The target is an SCP domain-containing protein from the jellyfish Clytia hemisphaerica, and the sequence used here may be just one domain of it.

Target sequence: MGAKEWAENMLETGMRHSSQEERKNAGENLYYDAGTASVGGTPCQRASDSWYREALRYNFNTGKGSGVLHFTQMVWKSTTKVGCGVSKGQVRGMETTYVCCRYQPAGNMIGSETKNVMKLKDGMSVQDAVKEDPWKTNKRNSLHKNAKKMTKSGKRNVL

The binder is a 64-residue miniprotein with two strands and three helices.

Starting design: MIIYIEFTNDEGDEDFTPVDLDDFIEKYKDMSKEEFEKDIKEMSSDFNDELFNKLLKIFLSIKQ

Modelled complex:
């Protein structure tokens, strides 16, 4: 079952990681949002922004952080392939969007963090990198709040 | 060599985490058990007890 098919499956099951066998040992990042109001950006852009903002909690020198594993998978140096799928549907009376991205080889190998999550370029902070996102605006602050909460739910399988 | 440590996540689903054994050994071979436990707990507060205990077993095996 590919990432698109898994995103569609989550319309039925809710947000759950696929098994090791179903994702063929790929890393997996999940995201969802739901609501009655239009939100900015594409589903993939919203998911990526939500995951990347975890970098604000990451210590590049020690490889440690709380709730950072979507970010670390996204930037994992030895991961060479990413494939994403999106689904949309009505869930509990709300328009719901799921995003599933899969990463091969899987990142987030315990003990390999500082080798695979590279420090930012000299003179750039994580806050500078986040500000360079072209779709980030005040109108997207409410989405980011929802995305952070929804990301925390989906991140429980990050291990 | 990459191993995949299987565990049951907080939602009750089967999951895994990868470990590159060469990198794991290089990072942890000179740590005490107490230093290793602290490092793993600080790495993620979301690690469950099953995963933690499996990682500890691997650590103890490299110290022999």
């Amino acid at each position: 079952m590919g990432a698109k098919e898994w995103a569609e499956n989550m319309l039925e099951t809710g947000m759950r990681h696929s098994s090791q066998e179903e994702r063929k040992n790929a890393g997996e990042n999940l995201y969802y949002d739901a609501g009655t109001a239009s939100v900015g950006g594409t589903p993939c852009q919203r998911a990526s922004d939500s995951w990347y903002r975890e970098a604000l909690r990451y210590n590049f020198n020690t490889g440690k952080g709380s709730g950072v594993l979507h970010f670390t998978q996204m930037v994992w140096k030895s991961t060479t392939k990413v494939g994403c799928g999106v689904s949309k549907g009505q869930v509990r009376g709300m328009e719901t969007t799921y995003v599933c991205c899969r990463y091969q080889p899987a990142g987030n190998m315990i003990g390999s963090e500082t080798k695979n999550v590279m420090k930012l370029k000299d003179g750039m902070s994580v806050q500078d990198a986040v500000k360079e996102d072209p779709w980030k605006t005040n109108k997207r602050n409410s989405l980011h709040k929802n995305a952070k909460k929804m990301t925390k739910s989906g991140k429980r399988n990050v291990l | 060599m990459i191993i995949y440590i299987e565990f049951t996540n907080d939602e009750g689903d089967e999951d895994f985490t990868p470990v590159d054994l060469d990198d794991f050994i290089e990072k942890y071979k000179d740590m005490s058990k107490e230093e290793f436990e602290k490092d793993i707990k600080e790495m993620s507060s979301d690690f469950n007890d099953e995963l933690f205990n499996k990682l500890l077993k691997i650590f103890l095996s490299i110290k022999q």

The binding site consists mostly of loops, with a few helical residues, and draws on three stretches of the target: R16 to A26, T62 to L69, and A106 to K115. Every structure and outcome described here is computed, not measured. Each mutant is compared with the working design, the best one so far, and its substitutions carry forward only if it does better.

## Mutant 1: strand 1

F7->L weakens the modelled interaction. Neither side chain makes steady contact with the target, so the interface does not explain the loss. The aromatic ring may support the binder's own fold.

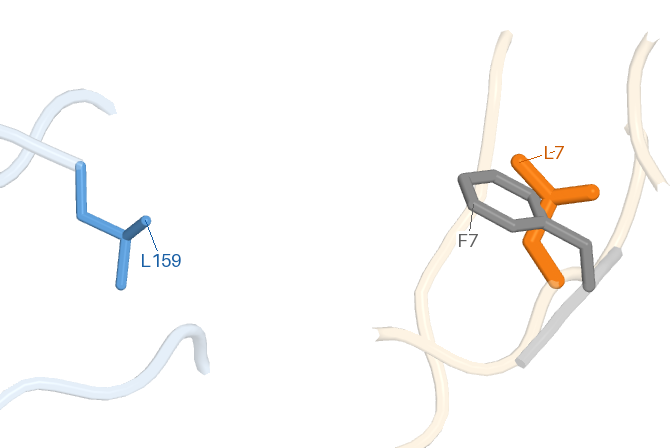
F7->L near target L159, with the old side chain in gray, the new one in orange and target residues in blue. In every panel, a dashed line is a polar contact in that particular model; the discussion ignores those that don't recur across predictions.

## Mutant 2: helix 2

M43->L is expected to help, and it enters the working design. Leucine rests against target I110 and E113, just as methionine does. With the partners unchanged, one possibility is that the branched, less flexible side chain fits the same space more snugly.

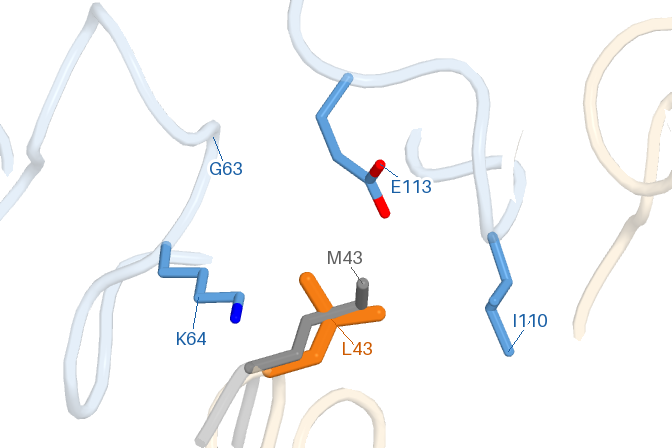
M43->L with target G63, K64, I110 and E113.

## Mutant 3: helices 1 and 2

With K27->R/E42->R, the modelled interaction gets weaker. Binder position 27 stays against target G111 but trades its salt bridge with E113 for a hydrogen bond to the T62 backbone. Position 42 loses its salt bridge with target K64 and only grazes L69 and I110. The binder shifts, and its L43 leaves target E113. Broken charge pairing is a likely cause, though neither substitution can be blamed individually.

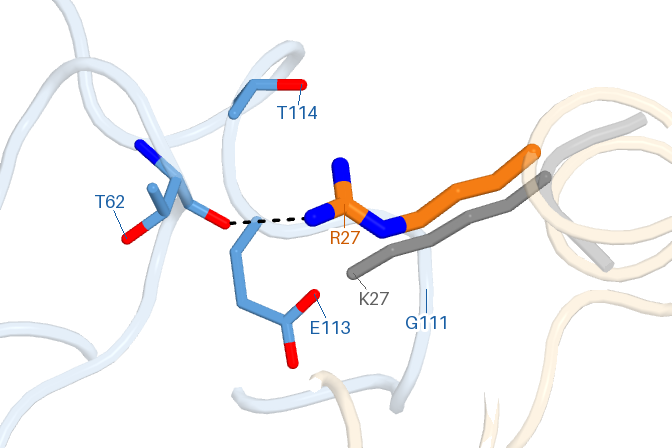
K27->R with target T62, G111, E113 and T114.

## Mutant 4: strand 2

F16->Y is expected to hurt. Phenylalanine lies against target Q20, R23 and N25, whereas tyrosine keeps only Q20, adding a backbone hydrogen bond to it. Binder T17 and P18 lose their hold on target I110, while binder F7 and E11 pick up target N157 and K152. The added hydroxyl may push the strand out of position.

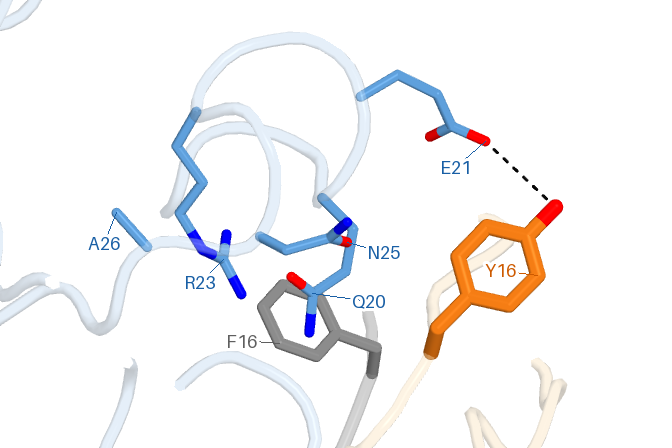
F16->Y with target Q20, R23 and N25.

## Mutant 5: helix 1

D23->Q makes the modelled interaction much weaker. The aspartate sits against target S112, hydrogen-bonds to it and forms a salt bridge with K115. Glutamine is longer and neutral, and the mutant cannot be placed reliably on the target.

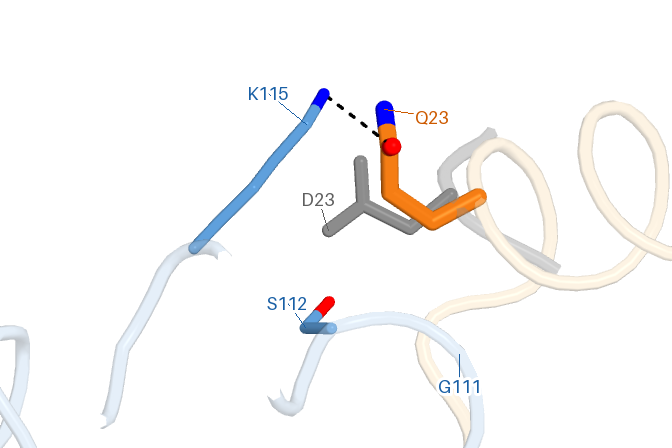
D23->Q with target G111, S112 and K115.

## Mutant 6: helix 1

D23->K is expected to hurt badly. No dependable binding arrangement emerges. A positive charge replaces the negative one that pairs with target K115, plausibly turning attraction into repulsion.

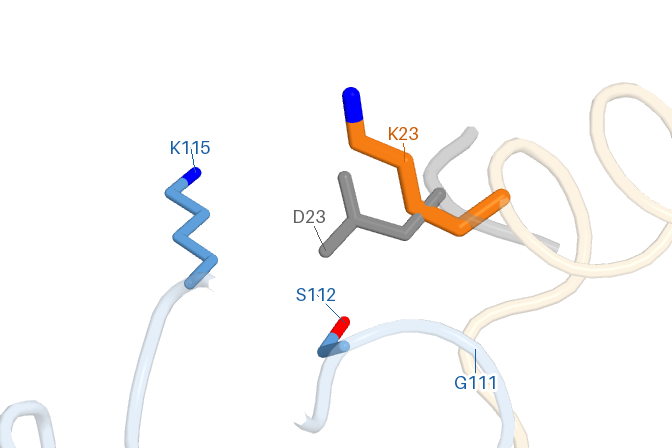
D23->K with target G111, S112 and K115.

## Mutant 7: helix 1

Y28->F gives a weaker modelled interaction. Both rings only brush target I110 and G111, although binder L43 loses contact with target E113. The hydroxyl may help position the binder's helices, but the contacts offer little evidence.

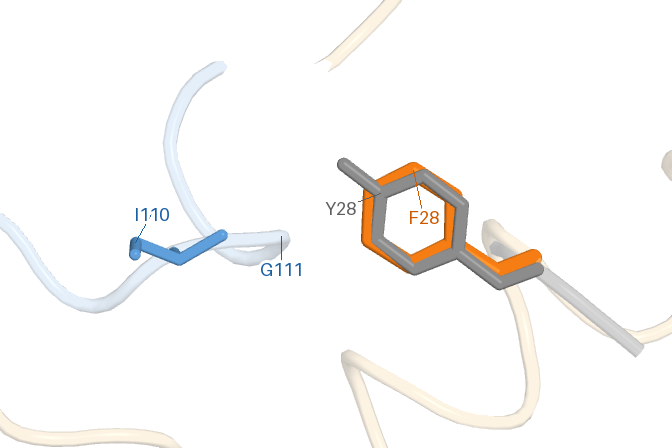
Y28->F with target I110 and G111.

## Mutant 8: helix 3

L51->V leaves the modelled interaction about the same and is not kept. Neither residue consistently reaches the target, and the binder appears to tolerate the smaller hydrophobic side chain.

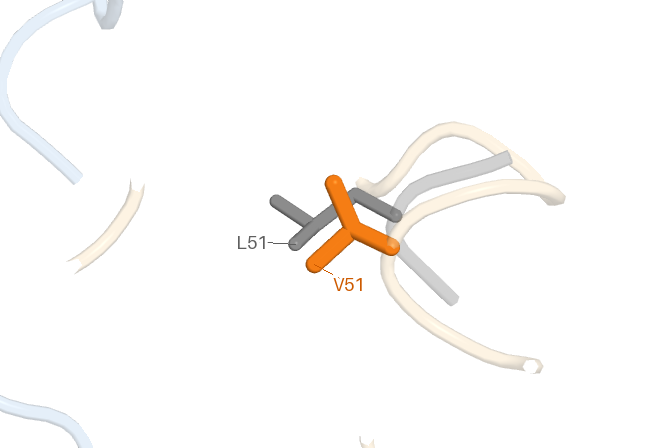
L51->V, with no target residue close enough to draw.

## Mutant 9: strand 2

After P18->D, the modelled interaction is far weaker. The proline rests on target M109, and its backbone hydrogen-bonds to that of I110. With aspartate, the binder's placement becomes uncertain. A charged group probably suits the methionine poorly, and proline's rigidity may also help align the backbones.

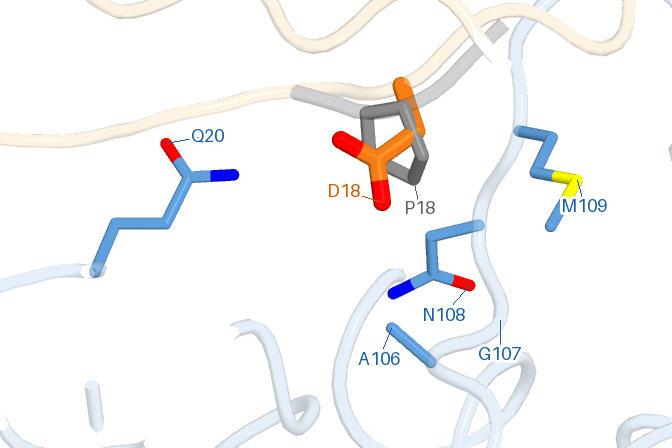
P18->D with target Q20, G107, N108 and M109.

## Mutant 10: helix 1

Y28->R is expected to hurt severely, and the prediction finds no trustworthy way to seat the binder. Tyrosine has only marginal contact with target I110 and G111. Since phenylalanine also falls short, though by less, both the ring and its hydroxyl may serve a structural role.

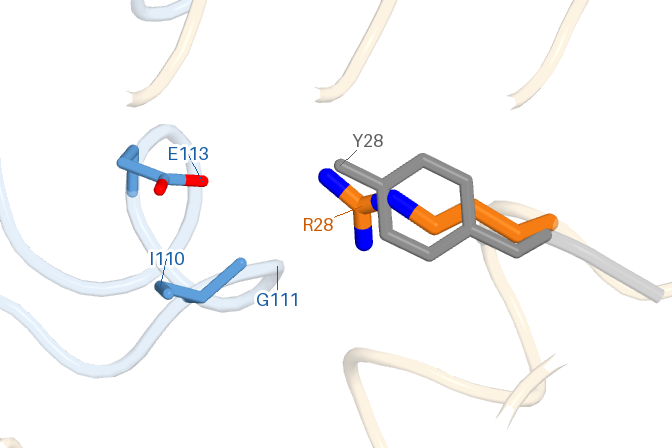
Y28->R, laid onto the earlier design's pose, with target I110, G111 and E113.

## Mutant 11: the loop after helix 2

F47->Q sharply weakens the modelled interaction. Phenylalanine is one of several hydrophobic binder residues around target I110, and with glutamine the complex is no longer predicted convincingly. A flexible polar side chain is probably a poor replacement for a ring in this cluster.

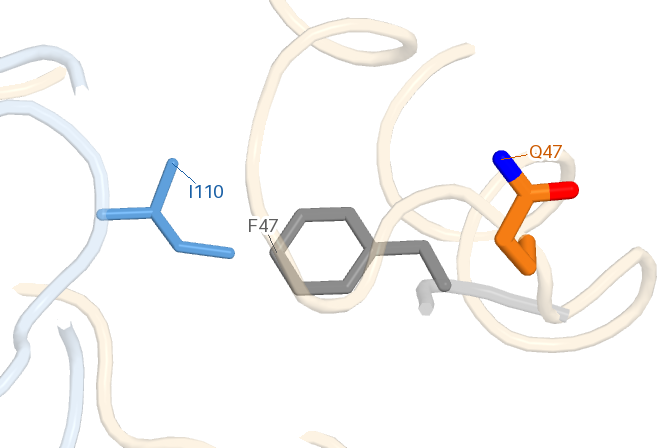
F47->Q, laid onto the earlier design's pose, with target I110.

## Mutant 12: helix 1

With D23->N, the modelled interaction becomes much weaker, again without a reliable placement. Asparagine is nearly the shape of aspartate and could still hydrogen-bond to target S112, but it cannot form a salt bridge with K115. Together with the glutamine and lysine mutants, this suggests that the negative charge is what matters.

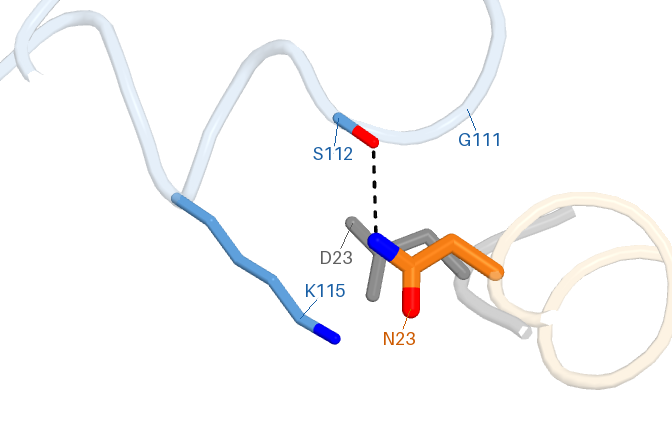
D23->N with target G111, S112 and K115.

## Mutant 13: strand 2

V19->P is expected to do substantial harm. Valine only skims target M109 and I110, yet proline leaves the binding arrangement unresolved. Proline lacks a backbone NH and restricts the chain, so it may distort the strand beside binder P18.

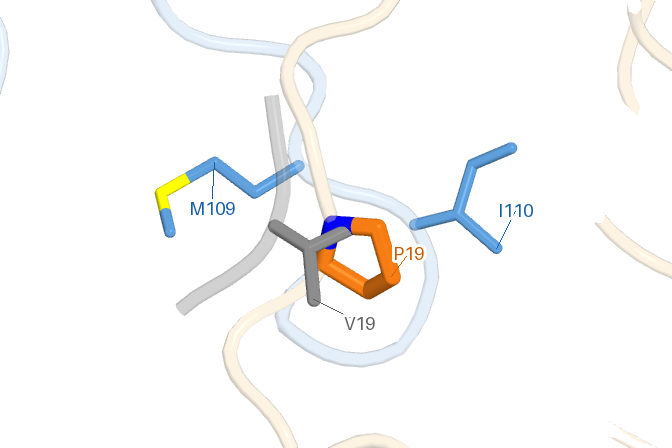
V19->P with target M109 and I110.

## Mutant 14: the loop after helix 2

S44->E strengthens the modelled interaction and joins M43->L in the working design. Serine has no steady target contact, while glutamate just reaches target L69. Meanwhile, binder L43 loses contact with target E113, and binder F47 loosens from target I110. These changes do not readily explain the gain.

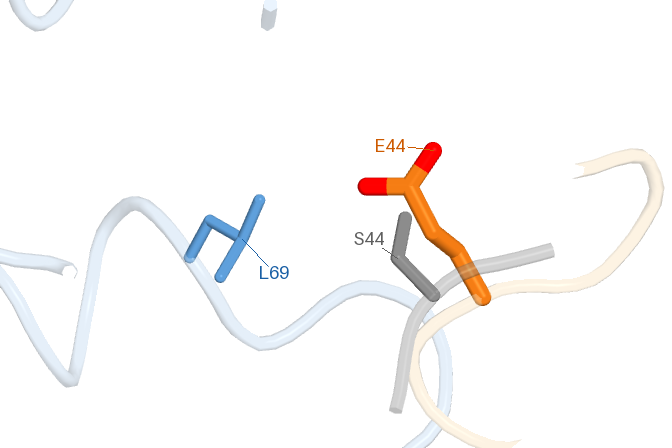
S44->E with target L69.

## Mutant 15: strand 1 and helix 1

Y4->L/D23->Q leaves the modelled interaction far weaker, with no credible placement. The pair removes the ring that lies against target N25 and the carboxylate that engages target S112 and K115. D23->Q alone already causes a large loss, so the effect of Y4->L remains unknown.

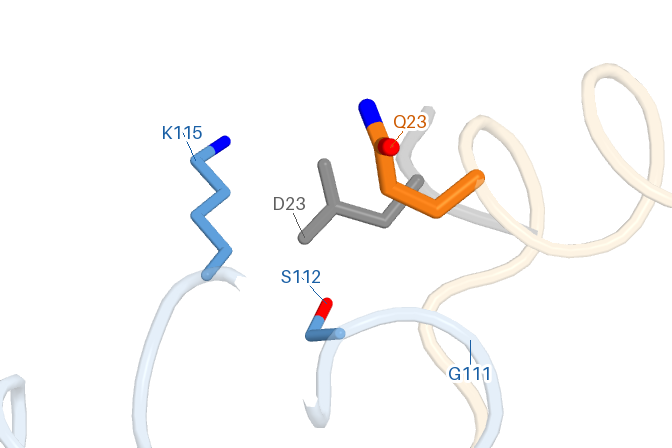
D23->Q in the double mutant, with target G111, S112 and K115.

## Mutant 16: strand 2

T17->M is expected to hurt greatly. Both residues contact target I110. The mutant even adds contacts, from binder F24 and F47 to target I110 and from binder E44 to the target's G67 backbone, so the contacts do not account for the result. Threonine's branched shape may support the strand better.

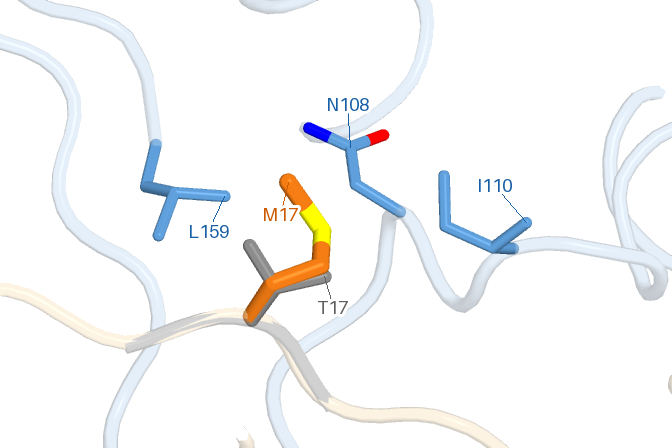
T17->M with target N108, I110 and L159.

## Mutant 17: strand 2

F16->G greatly weakens the modelled interaction. The ring's packing against target Q20, R23 and N25 disappears, leaving a backbone hydrogen bond to Q20. Binder I2 leaves target M109, and binder P18 loses its backbone bond to target I110. Tyrosine disrupts that bond too, suggesting that phenylalanine's particular fit holds the strand in place.

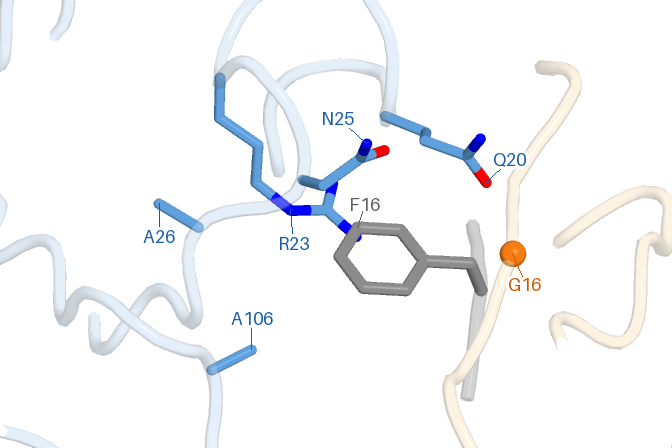
F16->G with target Q20, R23 and N25.

## Mutant 18: strand 1 and the loop after helix 2

With F7->Y/F47->Y, the modelled interaction gets stronger, and both substitutions are kept. Binder position 7 still has no steady target contact. At position 47, a glancing contact with target I110 becomes firm packing against L69 and I110. Binder T17 gains a hydrogen bond to the target's N108 backbone, binder P18 settles against N108, and binder L43 forms a backbone hydrogen bond with target G65. Y47 is the more obvious contributor, but neither substitution is tested alone.

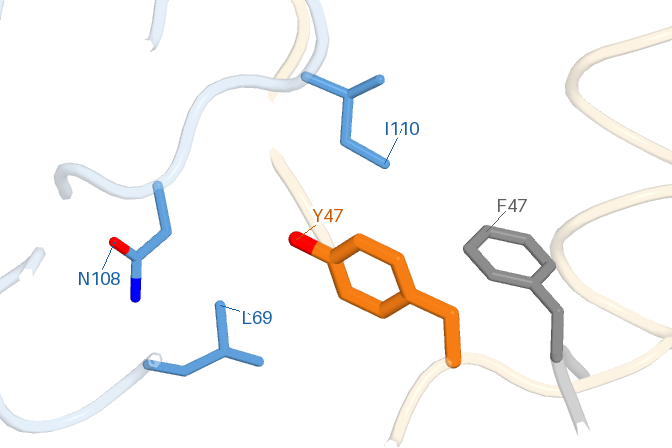
F47->Y with target L69, N108 and I110.

## The final design

The best design overall carries F7->Y/M43->L/S44->E/F47->Y. Its interface is predicted with confidence, and its modelled interaction is far stronger than that of the starting design.

Final sequence: MIIYIEYTNDEGDEDFTPVDLDDFIEKYKDMSKEEFEKDIKELESDYNDELFNKLLKIFLSIKQ

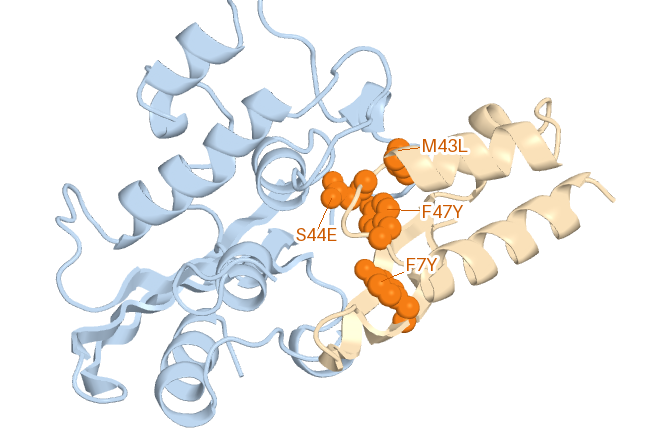
The final complex, with the target in pale blue, the binder in pale orange and the side chains that differ from the start as orange spheres.

## What this target wants from a binder

The predictions favor surrounding target I110 with hydrophobic surface, supplied here by binder T17, L43, Y47 and L55. Position 47 appears to need an aromatic ring, and leucine is preferred to methionine at 43. Along strand 2, the favored residues are F16 against target Q20, R23 and N25, threonine at 17, and P18 against target M109, with its backbone bonded to I110.

Around this center, the models favor complementary charges. The clearest case is binder D23 facing target S112 and K115. Binder K27 pairs with target E113, binder D39 and E42 with target K64, and binder D15 with target R23, although these are not tested individually. Glutamate is favored at binder position 44, and in the final model it hydrogen-bonds to the target backbone at G67 and V68.

The predictions argue against removing the charge at binder position 23, introducing arginine at 27 and 42 together, replacing F16 with tyrosine or glycine, lengthening T17 to methionine, or putting aspartate at 18, proline at 19 or glutamine at 47. They also favor keeping tyrosine at 28 and an aromatic residue at 7, even though these positions make little or no contact with the target.